Side-chain swaps in an antibody against a WH1 domain

A tryptophan set in a beta strand is the landmark of this site on the target, a WH1 domain-containing protein from Euteleostomi. The binder was an antibody Fv. All structures and binding effects described here were computed, and none was measured in a laboratory.

Target sequence: MSSICQARATVMIYDDGSKKWLPAGTGPQAFSRVQIFHNPSNNAFRIVGRKMQTDQQVVINCPIVKGLKYNQATPNFHQWRDSRQVWGLNFGSKEDAALFANGMAHALDVINSMNDKPLQVRKHLVCCR

Starting antibody: VH: QVQLQESGPGLVKPSETLSLTCTVSGFSLTNEYLHWVRQAPGKGLEWLGVIFGGTSTIYNTPFTSRLTISVDTSKNQFSLKLSSVTAADTAVYYCARQEGTSGLHWGQGTLVTVSS VL: EIVLTQSPDFQSVTPKEKVTITCRASQSVFDFLHWYQQKPDQSPKLLIKHASILLSGIPSRFSGSGSGTDFTLTINSLEAEDAATYYCQQFLQLPLTFGQGTKLEIK

Folding the sequences together gives this model.
Amino acid sequence: MSSICQARATVMIYDDGSKKWLPAGTGPQAFSRVQIFHNPSNNAFRIVGRKMQTDQQVVINCPIVKGLKYNQATPNFHQWRDSRQVWGLNFGSKEDAALFANGMAHALDVINSMNDKPLQVRKHLVCCR
Amino acid sequence: QVQLQESGPGLVKPSETLSLTCTVSGFSLTNEYLHWVRQAPGKGLEWLGVIFGGTSTIYNTPFTSRLTISVDTSKNQFSLKLSSVTAADTAVYYCARQEGTSGLHWGQGTLVTVSS
Amino acid sequence: EIVLTQSPDFQSVTPKEKVTITCRASQSVFDFLHWYQQKPDQSPKLLIKHASILLSGIPSRFSGSGSGTDFTLTINSLEAEDAATYYCQQFLQLPLTFGQGTKLEIK
Repeated sequence: MSSICQARATVMIYDDGSKKWLPAGTGPQAFSRVQIFHNPSNNAFRIVGRKMQTDQQVVINCPIVKGLKYNQATPNFHQWRDSRQVWGLNFGSKEDAALFANGMAHALDVINSMNDKPLQVRKHLVCCR
Repeated sequence: QVQLQESGPGLVKPSETLSLTCTVSGFSLTNEYLHWVRQAPGKGLEWLGVIFGGTSTIYNTPFTSRLTISVDTSKNQFSLKLSSVTAADTAVYYCARQEGTSGLHWGQGTLVTVSS
Repeated sequence: EIVLTQSPDFQSVTPKEKVTITCRASQSVFDFLHWYQQKPDQSPKLLIKHASILLSGIPSRFSGSGSGTDFTLTINSLEAEDAATYYCQQFLQLPLTFGQGTKLEIK
């Protein structure tokens, strides 16, 4: 497993009940180091984010799956949904946002170009560690 | 060209609600981080809170019970309401847009005096 | 919350002198530290972002350095128009916090 990109962003979850974006994890909203990891043995990709300067709380640990729609809503805010929730990343800079978008595009190109077999999900820490 | 302009009454009586509006031009309010900061006369800067996505708010802890920040996208405005004010709430109030790389772009500020 | 402590609180300076203002954070803010200039009766103006990146239109006599917990703003040849209050501000996490300010006056 290796990190293919790293960016700094605050990680957000959209709450349908309140119609608000909320910080992922517990404690104060802070920047996280967000990475895309690649397992080349099965071409599995996942997004892992850890808060900077806290207990390094994992605030996102989710697989990137075939058909994921990555929406660059603004140059600094990107969003997508998985089966359980809508994720948002508010990047500290346009440069970090572009770097991460390029990493996501690469991961999705690899995943979507594979035949109809879904990516094998490795056992990893879940988003709510 | 991005511009922010605060407006509202300059005098508010104690125990009443301070209400300010920030009118913006040059950008859409949706998916922007929009902040309020205040400065008591002769004092430093105090962050009050932020609104993102038109509805998502985070307030500085001392203000969580008294502060409301909201957006009216039809008017390109966002607003601050601070209830139960006292003389300690006398300050210049600034609205600010988070500049996309981490800095703030500030309005011109408006002085609000809390006095009977 | 992250506390920022500036030094000095006040400094009376002669034009053409080098001025150094420091900002110490209570915990590491990496490079998420910004500097603002506030002239009397004006709103704060961003001078330096991310510790050391000078904004367009800011005179080259201004510079910033540091990372982690210790940061410095330098004015290498003070001009009369630099008389102002300077604030550091961290944006690593909410709440946003500011240093208490450093007021520079011209002798």

Numbering is sequential along each chain, and antibody residues are marked heavy or light. At the start, heavy Phe52 in CDR-H2 rested against target Trp21 and Phe77. Light Asp31 formed a salt bridge with target Arg8, while CDR-L3 made backbone hydrogen bonds to target Gln29 and Phe31. Each mutant was built on the running best and compared with it.

1. Light D31E was predicted to diminish binding. Glutamate keeps the charge that paired light Asp31 with target Arg8 but adds a methylene, and the mutant could not be placed reliably on the target. Charge alone was apparently not enough at this CDR-L1 position.

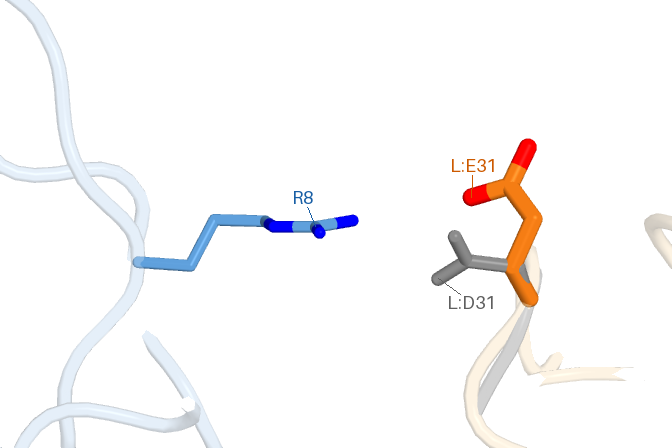
Light D31E on the earlier design's pose near target Arg8, with the old side chain gray, the new one orange and the target blue. Dashes in these pictures mark polar contacts in a single prediction; only those that persist from model to model count as bonds in the text.

2. With light S28G, computed binding went down. Light Ser28 had no consistent target contact and the mutant's pose was uncertain, so contacts do not explain the loss. Glycine may have loosened CDR-L1. The starting antibody remained the running best.

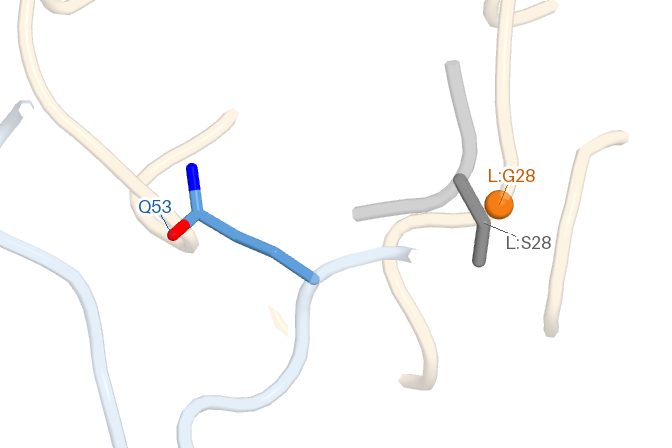
Light S28G, shown with target Gln53.

3. Heavy T101A made predicted binding far stronger. In CDR-H3, the threonine had leaned on target Ser93, whereas alanine sat against target Phe31 and Gly92 and formed a backbone-to-backbone hydrogen bond with the latter. The smaller side chain probably let the two main chains approach closely enough to pair. This mutant became the running best.

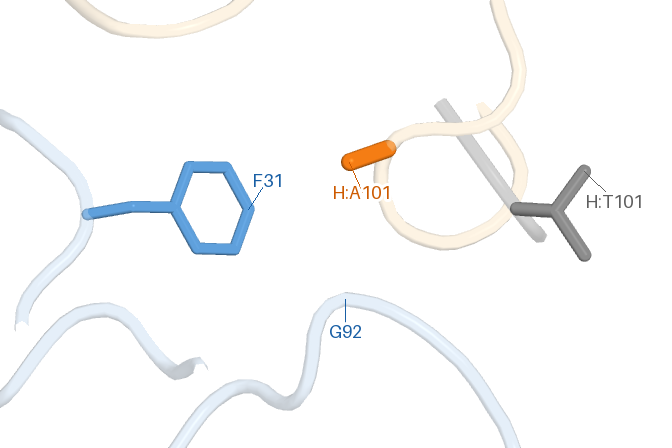
Heavy T101A with target Phe31 and Gly92, the old binder overlaid on the new pose.

4. The light L94I mutant was less likely to bind, by the model. Isoleucine kept the CDR-L3 backbone hydrogen bond to target Gln29 but lost leucine's packing against that residue. A new hydrogen bond from heavy Tyr33 to the same glutamine seemingly did not make up the difference, and the swap was dropped.

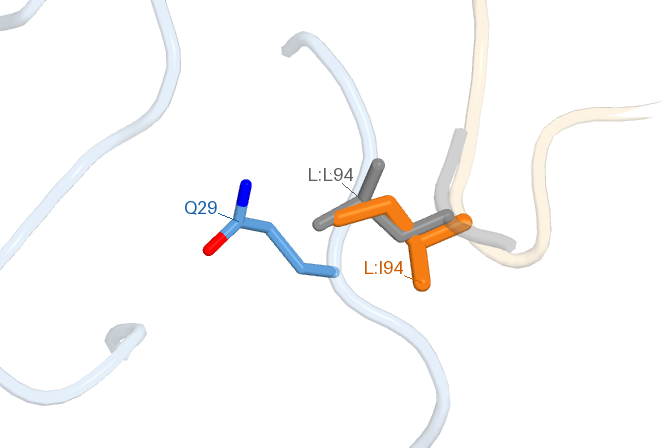
Light L94I beside target Gln29.

5. Heavy G103L was predicted to boost binding. Neither residue made steady contact with the target, but heavy Asn31 now lay against target Phe77, and heavy Glu99 gained a salt bridge to Lys94 on the target's helix. Replacing a flexible glycine may have shaped CDR-H3 in a way that helped nearby residues engage. The swap was carried forward.

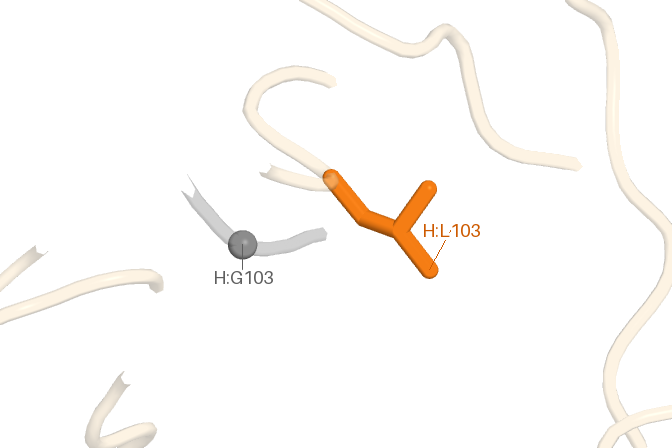
Heavy G103L, with no target residue near enough to draw.

6. Heavy T55Y/light F30Y left computed binding about level. Heavy Tyr55 gave up threonine's hydrogen bond to the backbone of target Lys19 and rested on target Lys20 instead. Light Tyr30 met target Met52 as phenylalanine had, consistent with either ring suiting a methionine. The pair was not kept.

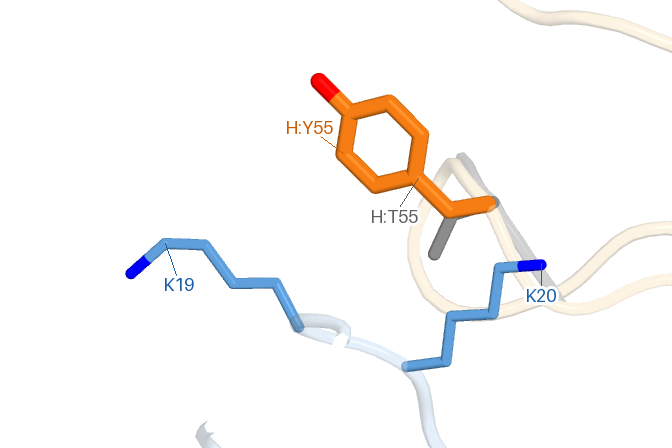
Heavy T55Y beside target Lys19 and Lys20.

7. After heavy F52V, predicted binding was far weaker. The phenyl ring had covered target Trp21 and Phe77, while valine only grazed target Gln72 in a shifted pose. Heavy Asn31, Ser56 and Ile58 also lost their packing on target Phe77, Trp21 and Gln29, respectively. Valine was probably too short or poorly shaped to anchor the antibody on this aromatic patch.

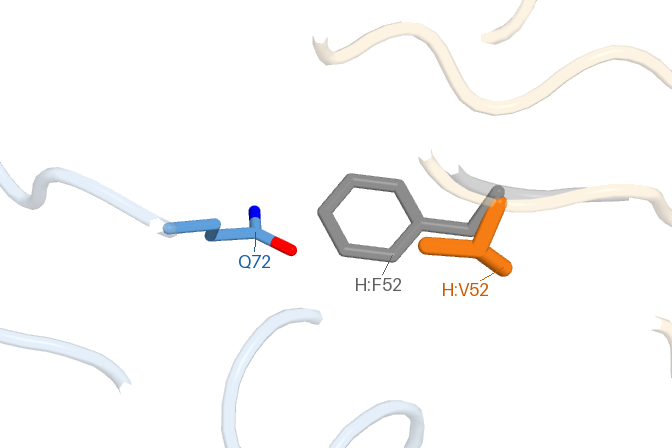
Heavy F52V with target Gln72, the old binder overlaid on the new pose.

8. The light L94N mutant was about as likely to bind as the running best, by the model, and was set aside. Asparagine preserved the backbone bond to target Gln29 and replaced leucine's packing with another hydrogen bond to it, plausibly a fair exchange beside a polar glutamine. Elsewhere, heavy Asn31 lost its packing on target Phe77.

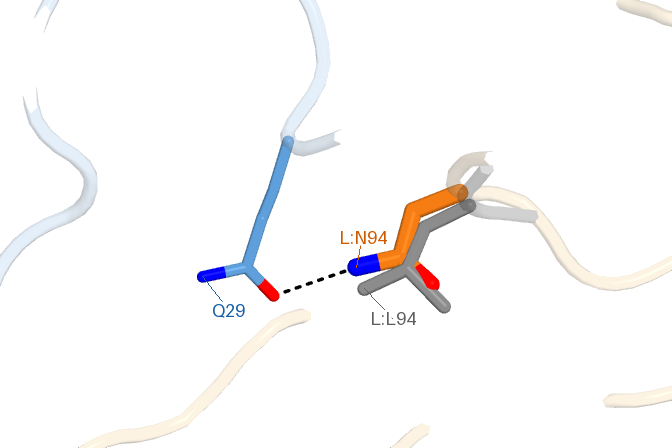
Light L94N beside target Gln29.

9. Predicted binding hardly changed with heavy T55Y/light Q93L. Heavy Tyr55 again lacked the bond to target Lys19, this time only brushing it and target Lys20. Light Leu93 stayed against target Ala30 and traded glutamine's hydrogen bond to target Gln53 for packing. Neither hydrogen bond appeared essential, though the swaps were not tested separately. Neither swap was retained.

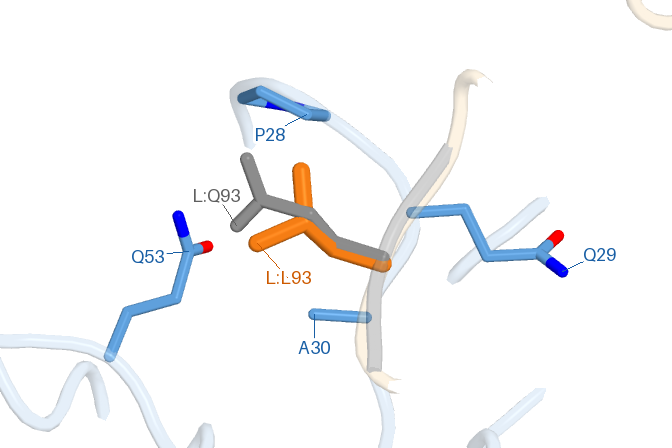
Light Q93L among target Pro28, Gln29, Ala30 and Gln53.

10. Heavy F52I sent computed binding down sharply. The antibody shifted, leaving isoleucine away from target Trp21 and Phe77 and in faint contact with target Pro75 and Ala98. Heavy Asn31 and Ser56 lost their packing, and heavy Thr55 its hydrogen bond. Hydrophobicity alone did not suffice; like valine, isoleucine branches next to the backbone, which may have fitted this patch badly.

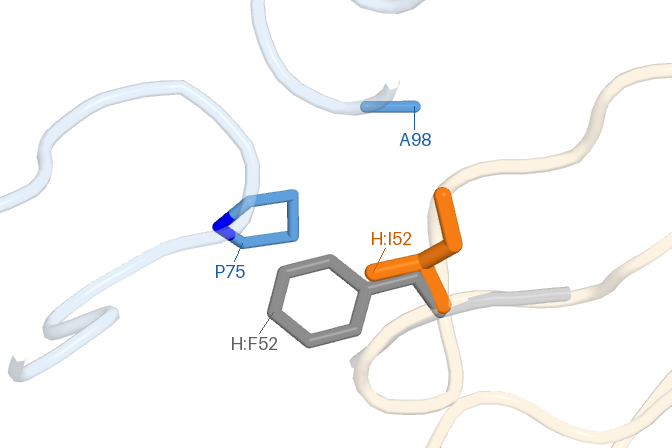
Heavy F52I with target Pro75 and Ala98, the old binder overlaid on the new pose.

11. With heavy Y33M/light F91G, computed binding went up. Heavy Tyr33 had pressed against target Asn90, and light Phe91 against target Phe31. Their replacements made only glancing contacts, heavy Met33 with target Gln29 and Asn90, and light Gly91 with target Phe31. However, heavy Phe52 now reached target Met12 and Asn90 as well. Removing bulk may have let that ring settle in, although neither swap can be credited alone. Both joined the running best.

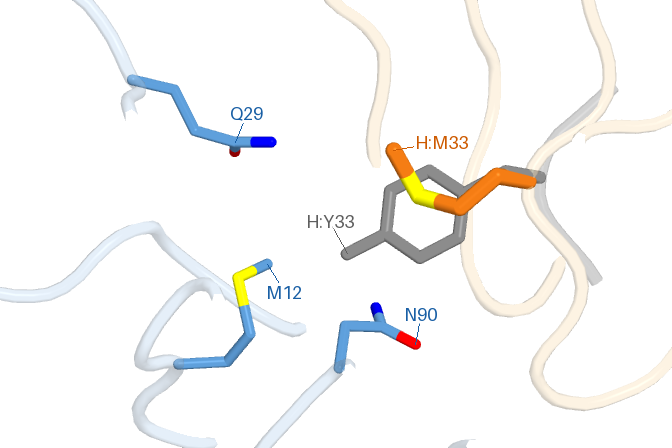
Heavy Y33M near target Met12, Gln29 and Asn90.

12. Heavy F52L was predicted to leave binding much the same. Leucine kept the contact with target Met12 and found target Pro23 and Gln29, giving up target Trp21, Phe77 and Asn90. Heavy Met33 gained packing on target Met12, Phe77 and Asn90, while heavy Glu99 lost a hydrogen bond to target Asn76. The contrast with valine and isoleucine could reflect leucine's shape or help from heavy Met33, which those mutants lacked. Phenylalanine stayed.

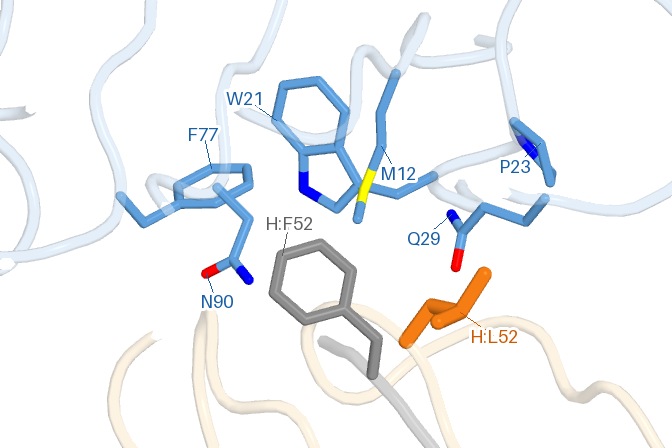
Heavy F52L among target Met12, Trp21, Pro23, Gln29, Phe77 and Asn90.

13. Computed binding held steady with heavy T55S. Serine's hydroxyl maintained the hydrogen bond to the backbone of target Lys19, but the packing on target Lys20 disappeared. Threonine's methyl group therefore seemed to add little. The running best was unchanged.

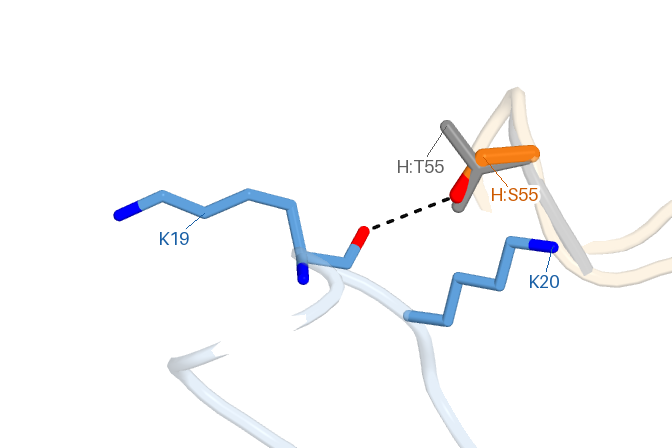
Heavy T55S beside target Lys19 and Lys20.

14. Heavy G100K made the antibody far less likely to bind, by the model. Glycine had skimmed target Phe31, Asn76, Phe91, Gly92 and Ser93. Lysine lay against the last two, but neighboring heavy Glu99 lost both its hydrogen bond to target Asn76 and its salt bridge to target Lys94. A long, positive side chain may have crowded this close approach or competed for the glutamate.

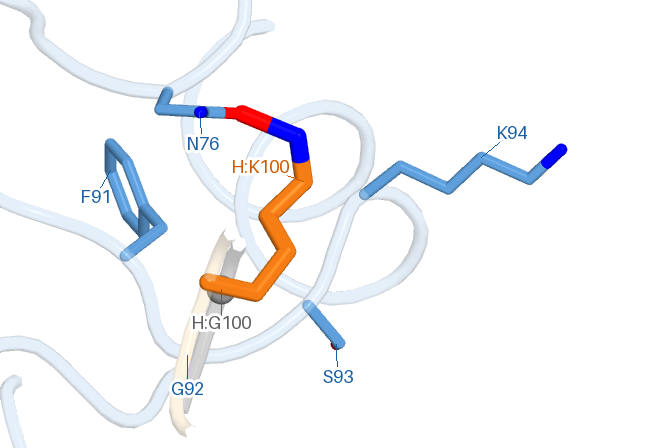
Heavy G100K near target Asn76, Phe91, Gly92, Ser93 and Lys94.

15. Light L94T made no real difference to predicted binding and was not adopted. Threonine kept the backbone pairing with target Gln29 and replaced leucine's packing with a further hydrogen bond to that residue's backbone. Since threonine is also beta-branched, isoleucine's poorer result more plausibly came from losing the packing without adding a bond of its own.

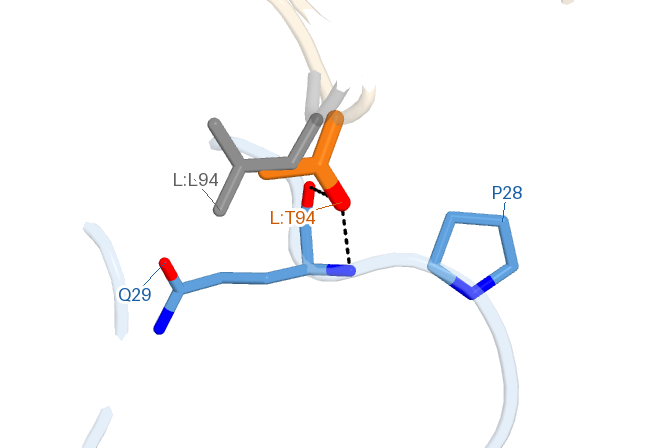
Light L94T beside target Pro28 and Gln29.

16. With light H50Q, computed binding was essentially unchanged. In CDR-L2, histidine had hydrogen-bonded to the backbone of target Gly92, whereas glutamine made only marginal contact with target Arg8, Gly92 and Ser93. That bond was apparently dispensable, though histidine remained in the running best.

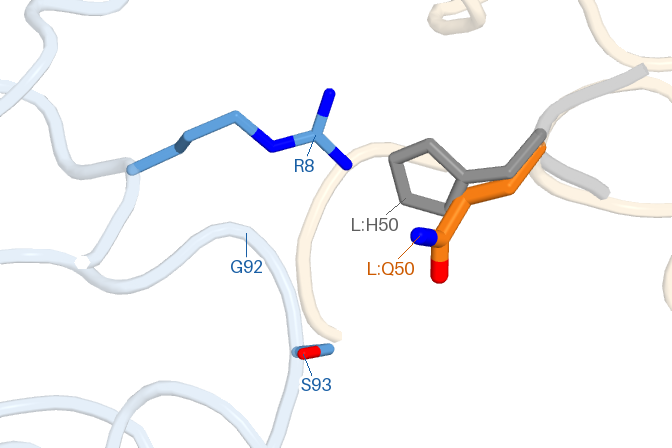
Light H50Q near target Arg8, Gly92 and Ser93.

17. Light D31T was predicted to diminish binding greatly. Neutral threonine cannot reproduce aspartate's salt bridge to target Arg8, and no dependable pose emerged. Together with the glutamate result, this suggested that both charge and side-chain length mattered here.

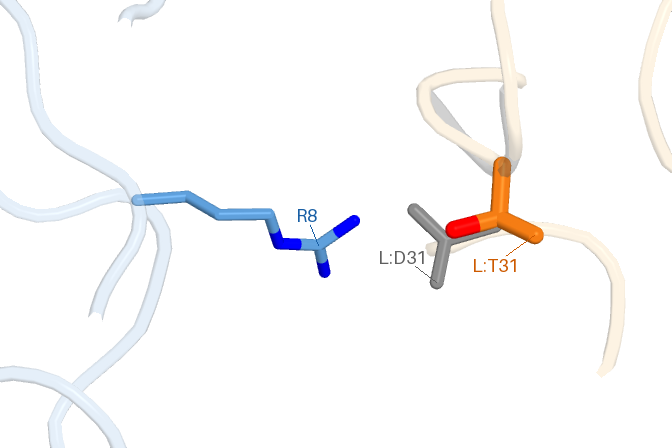
Light D31T on the earlier design's pose near target Arg8.

The best design overall was mutant 11, carrying heavy Y33M/T101A/G103L and light F91G. Its predicted binding was far stronger than that of the starting antibody, and its interface was modelled with confidence.

Final antibody: VH: QVQLQESGPGLVKPSETLSLTCTVSGFSLTNEMLHWVRQAPGKGLEWLGVIFGGTSTIYNTPFTSRLTISVDTSKNQFSLKLSSVTAADTAVYYCARQEGASLLHWGQGTLVTVSS VL: EIVLTQSPDFQSVTPKEKVTITCRASQSVFDFLHWYQQKPDQSPKLLIKHASILLSGIPSRFSGSGSGTDFTLTINSLEAEDAATYYCQQGLQLPLTFGQGTKLEIK

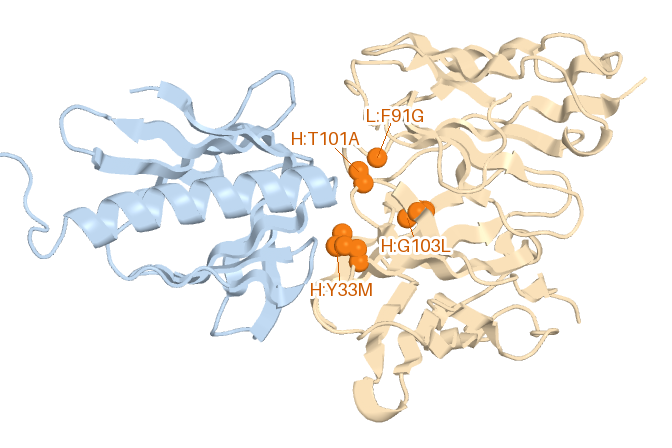
The whole final complex, with the target pale blue, the antibody pale orange and side chains that differ from the start as orange spheres.

Against this target, the predictions favored phenylalanine at heavy 52 over target Met12, Trp21, Phe77 and Asn90, with leucine tolerated alongside heavy Met33. They favored aspartate at light 31 for target Arg8, while aromatic rings at light 30 and 32 covered target Met52. In CDR-H3 they preferred small residues, heavy Gly100 and Ala101, near target Gly92, with heavy Glu99 reaching target Lys94 and heavy Leu103 apparently helping indirectly. Methionine at heavy 33 and glycine at light 91 were favored as a pair.

The modelled interface also kept CDR-L3 backbone bonds to target Gln29 and Phe31, with light 94 accepting side chains that either packed against or hydrogen-bonded to that glutamine. Heavy 55 and light 30, 50 and 93 tolerated the swaps tried. The choices to avoid, by the model, were valine or isoleucine at heavy 52, lysine at heavy 100, glutamate or threonine at light 31, glycine at light 28 and isoleucine at light 94.